Scientist: The target is aspartate kinase, with the sequence: MAITLRPLNGRYAIAQLPPDAPIPSWWDGEGFTALARNDEELTLICPQERVPAGVKSDHDWMCLKFVGPFAFDQAGILLSVIRPLSEDGIGVFVTSTFNTDHLMVKAENRDRALSLLTAAGHNVSTQPH

The starting minibinder is: MLKYKSENGTGYIYEEGKNYNAIYKSKNSLYSLIRPKKKISFKEFVKKAFEFFKELDEIYKKQ

All structures and binding changes here reflect a prediction model's view of each variant's interface, not measurements.

The first round swaps binder I to R at position 23 and L to Q at position 56. I23 rests against target A36, while L56 grazes target L79 and I82. What happens?

Colleague: The variant ranks lower, with no reliable placement on the target. Both swaps put polar groups beside hydrophobic target residues, which may be the cost. The starting design remains our template, the best so far.

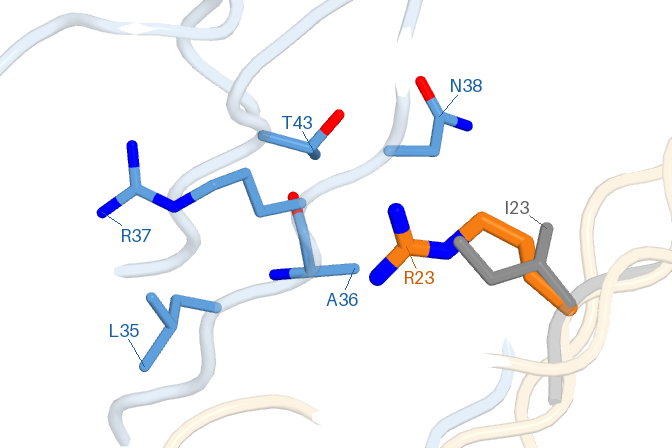
I to R at position 23, overlaid on the template's pose, with the old side chain gray, the new one orange and target residues, including A36 and R37, blue. These views use one predicted model apiece and draw its polar contacts as dashes; some don't hold up in repeat predictions, and the text doesn't count them.

Scientist: In the binder's helix, I59 contacts target I82 and R83, and Y60 contacts target S86. What about I to V at position 59 and Y to L at position 60?

Colleague: Predicted affinity is about the same, so the template stays. V59 keeps only target R83 and L60 just brushes target S86, but binder Q63 now settles against that serine, perhaps compensating.

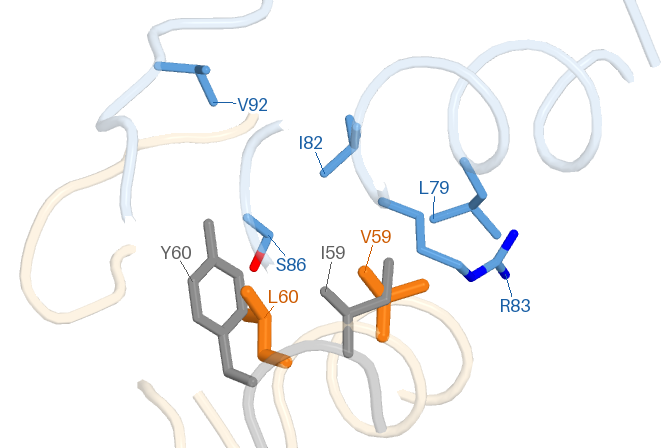
I to V at position 59 and Y to L at position 60, with target I82, R83 and S86.

Scientist: Next come E to R at position 16 and Y to F at position 60. E16 forms a salt bridge with target R37, and Y60 lies against target S86.

Colleague: The pair is predicted to weaken binding. No dependable complex emerges, but replacing an attraction to target R37 with a like charge is a plausible cause.

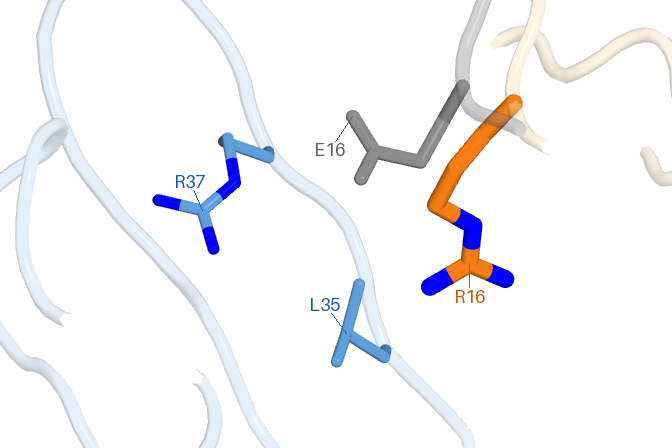
E to R at position 16, with target L35 and R37.

Scientist: And Y to L at position 14 with I to W at position 59? Y14 leans on target R37 and hydrogen-bonds to its backbone, while I59 meets target I82 and R83.

Colleague: It ranks lower, and its pose is uncertain. Leucine's side chain cannot hydrogen-bond, and tryptophan may crowd the target helix.

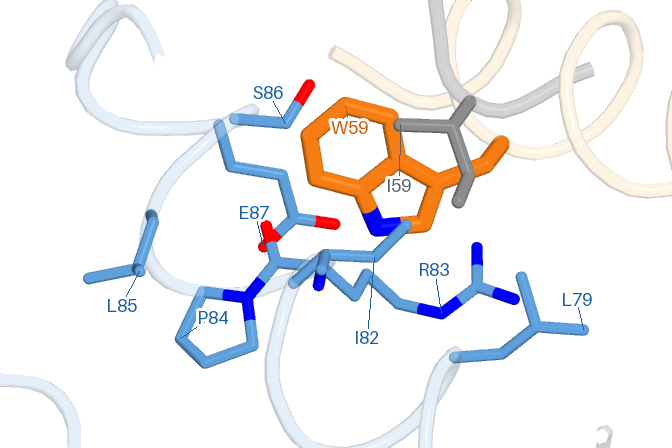
I to W at position 59, overlaid on the template's pose, with target L79, I82 and R83.

Scientist: Suppose I to W at position 59 comes with Y to D at position 14, altering those same contacts.

Colleague: Predicted affinity decreases, again without a trustworthy pose. The shared tryptophan is a suspect, but both variants also lose binder Y14, so the causes cannot be separated.

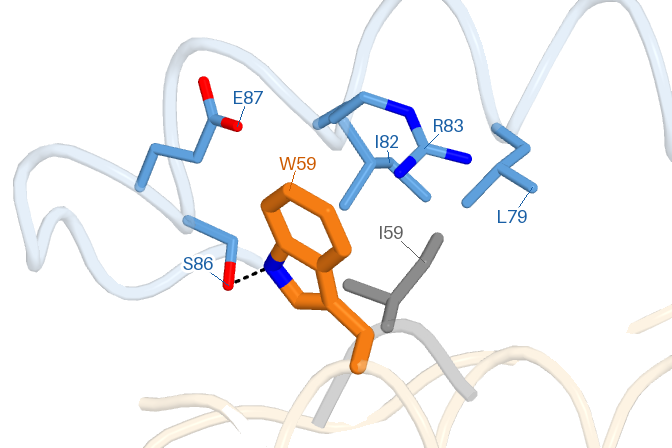
I to W at position 59, with target I82, R83 and S86.

Scientist: Now Y to F at position 31, S to L at position 32 and Y to F at position 60. Y31 contacts target I82, V92 and V94, S32 pairs backbones with target V94 and S96, and Y60 touches target S86.

Colleague: The modelled interface improves greatly, and this becomes the template. L32 keeps the backbone bonds and adds packing against target A36, F93 and T95. F31 retains tyrosine's partners, while F60 only skims target S86. Burying more nonpolar surface along the paired strands probably helps, though no swap is isolated.

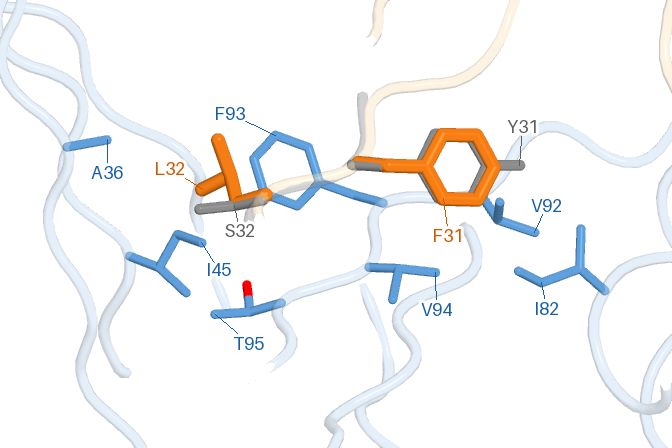
S to L at position 32 and Y to F at position 31, with target A36, I82, F93 and V94.

Scientist: What if we go back, F to Y at position 31 and L to S at position 32? Those side chains cover target V92 through T95, plus A36 and I82.

Colleague: It ranks far lower, with no reliable pose. Binder F60 is still present, so the earlier gain appears to depend on F31, L32 or both.

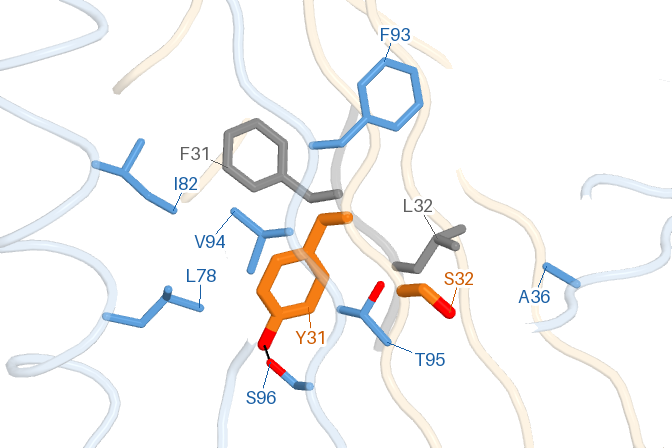
L to S at position 32 and F to Y at position 31, with target A36, I82, F93 and V94.

Scientist: Take R to V at position 35, K to I at position 39 and Q to K at position 63. R35 hydrogen-bonds to target S96 and T97 and, like K39, contacts target F98. Q63 hydrogen-bonds to target S86.

Colleague: Predicted affinity decreases sharply. I39 still reaches target F98, but V35 and K63 hold no steady contacts, and binder P36 loses that ring. The missing hydrogen bonds and packing likely both matter.

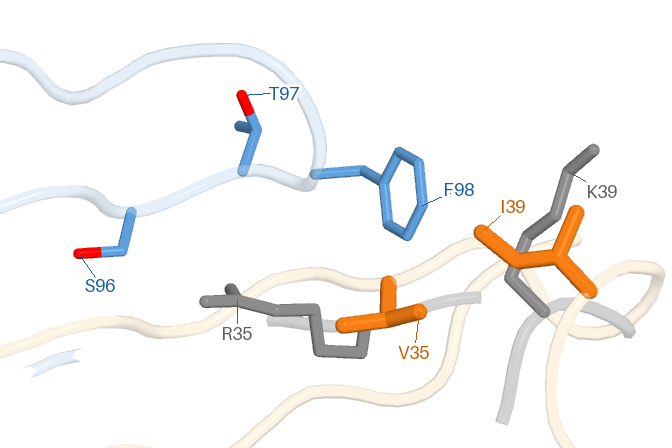
R to V at position 35 and K to I at position 39, with target S96, T97 and F98.

Scientist: How about L to H at position 33 and P to Y at position 36? L33 grazes target S96, and P36 sits against target F98.

Colleague: That is predicted to impair binding severely, and the binder's placement is unclear. A polar histidine or a bulky replacement for proline might disturb the pairing strand.

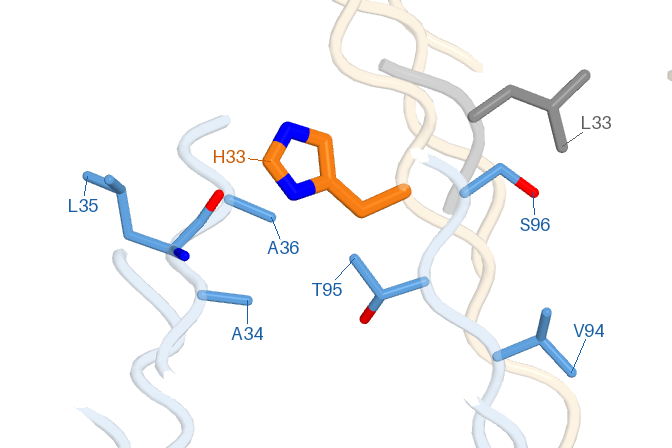
L to H at position 33, with target V94, T95 and S96.

Scientist: Then N to D at position 8 and L to M at position 33? N8 has no steady target partner, and L33 has only that light touch on target S96.

Colleague: The ranking is essentially unchanged, and neither swap is kept. M33 is as peripheral as leucine. Binder K5 gains a salt bridge to target D39 while binder Q63 loses its bonds to target S86, possibly an even trade.

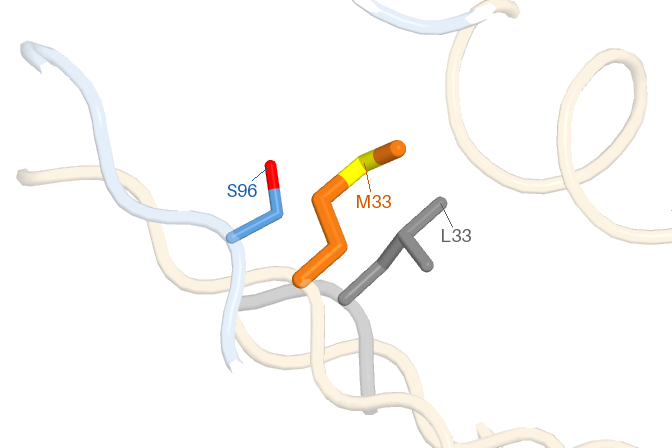
L to M at position 33, with target S96.

Scientist: This round has S to A at position 26 and F to Y at position 60. S26 makes no lasting target contact, and F60 skims target S86.

Colleague: Together they are predicted to strengthen binding, and both enter the template. Y60 restores fuller contact with target S86, which may explain it. A26 still has no steady partner, though it could help indirectly.

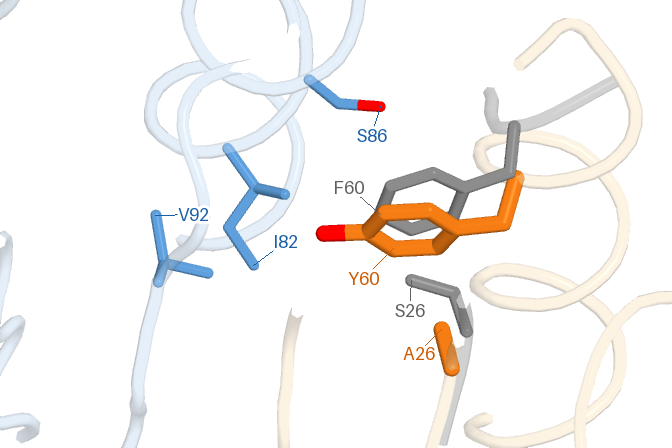
F to Y at position 60 and S to A at position 26, with target I82, S86 and V92.

Scientist: Consider K to Q at position 25, L to F at position 30 and L to D at position 32. K25 forms a salt bridge with target E41, L30 contacts target F93, and L32 covers target A36, F93 and T95.

Colleague: The modelled interface deteriorates. Backbone pairing survives, F30 adds target A36, and binder I59 picks up target I82. However, Q25 loses the salt bridge and D32 loses leucine's packing, which probably outweighs those gains.

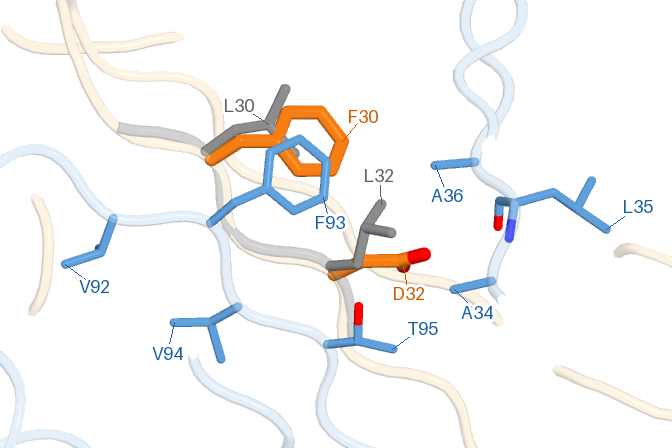
L to D at position 32 and L to F at position 30, with target A36, F93 and T95.

Scientist: What of F to V at position 31, L to M at position 32 and Q to L at position 63? F31 and L32 flank the target strand around V94, and Q63 bonds to target S86.

Colleague: The design ranks far lower and has no dependable pose. Valine may underfill the ring's space, and leucine lacks glutamine's hydrogen-bonding group. Methionine's part is unknown.

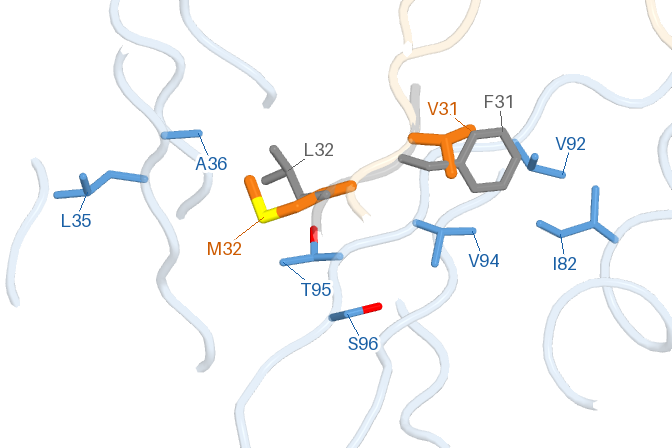
L to M at position 32 and F to V at position 31, with target A36, I82, V92 and V94.

Scientist: Binder P36 rests on target F98, and binder E55 on target L79. What follows from P to H at position 36 and E to Y at position 55?

Colleague: A large decrease in predicted affinity, with no reliable contacts to explain it. Both variants replacing P36 fare badly, hinting that proline matters, but each carries another swap.

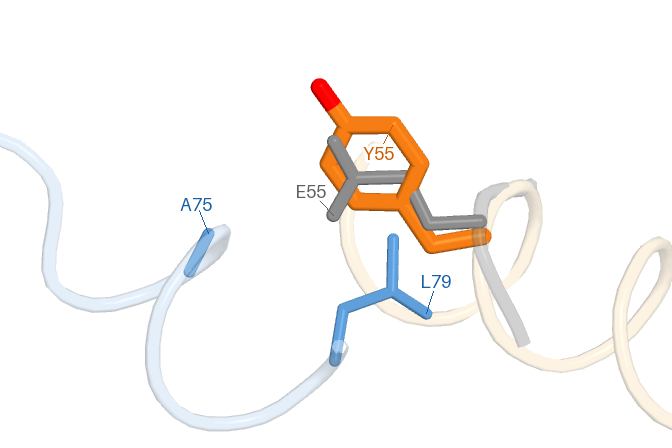
E to Y at position 55, with target A75 and L79.

Scientist: Next are F to V at position 31, L to H at position 56 and I to A at position 59. F31 contacts target I82, V92 and V94, L56 brushes target L79, and I59 meets target L79 and R83.

Colleague: These are predicted to weaken binding greatly, leaving the pose unresolved. Smaller or more polar side chains likely erode the hydrophobic cover over the target helix.

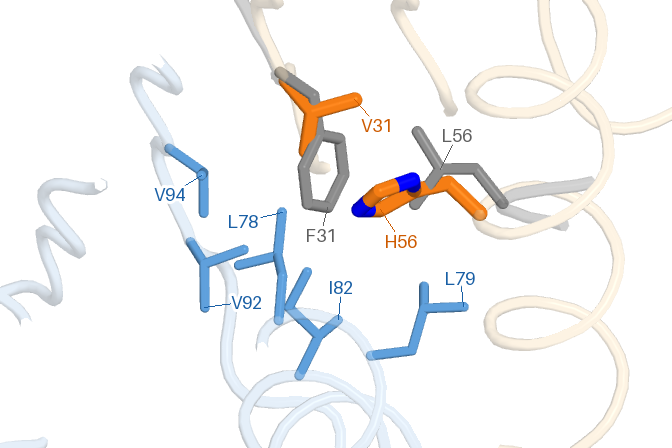
F to V at position 31 and L to H at position 56, overlaid on the template's pose, with target L79, I82 and V94.

Scientist: And E to D at position 16 with N to T at position 21? E16 has its salt bridge to target R37, while N21 lacks a steady target contact.

Colleague: Predicted affinity increases, and both swaps join the template. D16 trades the salt bridge for packing against target R37 and a hydrogen bond to its backbone, and binder I59 gains target I82. The shorter acid may fit better, or T21, still without a partner, may steady its strand, as threonine often does.

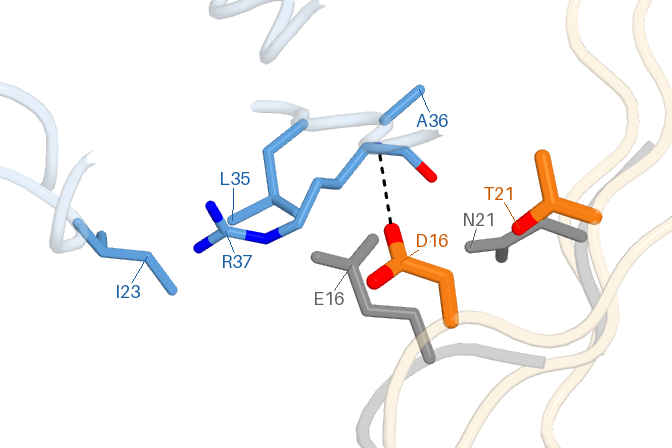
E to D at position 16 and N to T at position 21, with target L35, A36 and R37.

Scientist: What about R to V at position 35 and I to R at position 59? R35 engages target S96, T97 and F98, and I59 lies against target L79, I82 and R83.

Colleague: It ranks far lower, with no convincing placement. Valine cannot reproduce arginine's reach or hydrogen bonds, and R59 may be repelled by target R83.

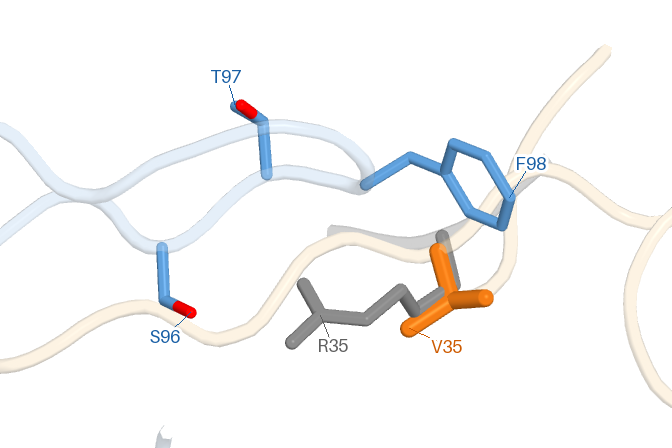
R to V at position 35, overlaid on the template's pose, with target S96, T97 and F98.

Scientist: Now S to G at position 29 and L to Y at position 30. S29 touches target V92 and bonds to its backbone. L30 pairs with target V92 and V94 and contacts F93.

Colleague: Predicted binding holds about level, so the template stands. Y30 keeps leucine's contacts, while G29 only grazes target V92. Binder N28 leaves target G89 and G91 for a backbone bond with V92, perhaps offsetting the loss.

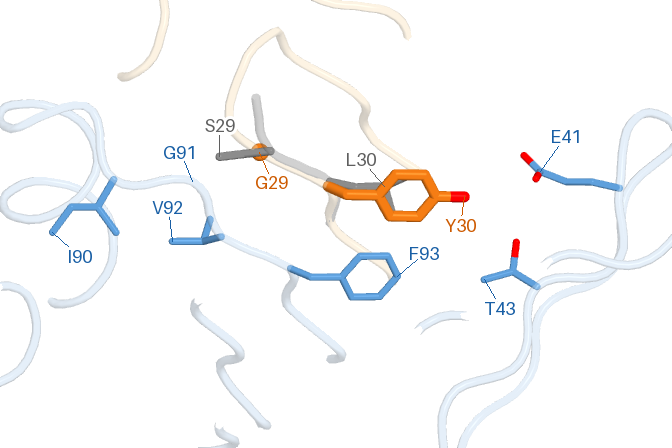
L to Y at position 30 and S to G at position 29, with target G91, V92 and F93.

Scientist: Which design ranks highest overall?

Colleague: The current template: MLKYKSENGTGYIYEDGKNYTAIYKAKNSLFLLIRPKKKISFKEFVKKAFEFFKELDEIYKKQ

It ranks far higher than the start and has a confidently predicted interface. It carries E to D at position 16, N to T at position 21, S to A at position 26, Y to F at position 31 and S to L at position 32.

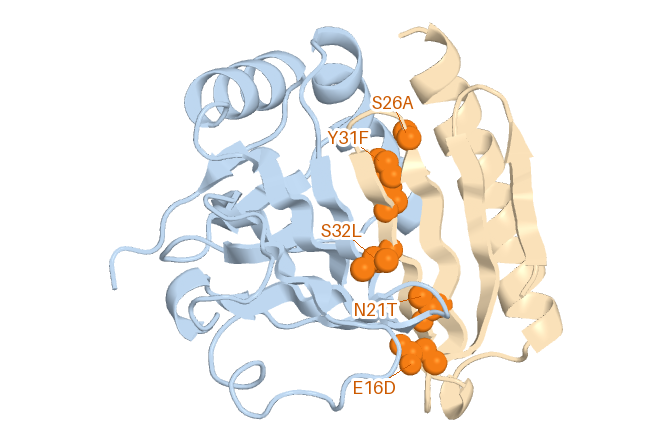
The final complex, with the target pale blue, the binder pale orange and side chains that differ from the start as orange spheres.

Scientist: So what does this target want from a binder?

Colleague: The predictions favor a strand whose positions 30, 32 and 34 pair with the backbone of target V92, V94 and S96. It should carry substantial hydrophobic side chains: F31 against target I82, V92 and V94, and L32 against target A36, F93 and T95. Further along, they favor a long hydrogen-bond donor, R35, for target S96 and T97, and compact P36 against target F98.

Around that strand, the preferred design sets hydrophobic I59 and aromatic Y60 on the target helix, Y14 and D16 at target R37, and positive K25 opposite target E41. Binder positions 29 and 30 appear to tolerate some change. Since the swaps come in groups, individual lessons are tentative, but the predictions disfavor variants that shrink binder position 31, make 32 polar, replace R35 or P36, put tryptophan at 59, or aim positive charge at target R37 or R83.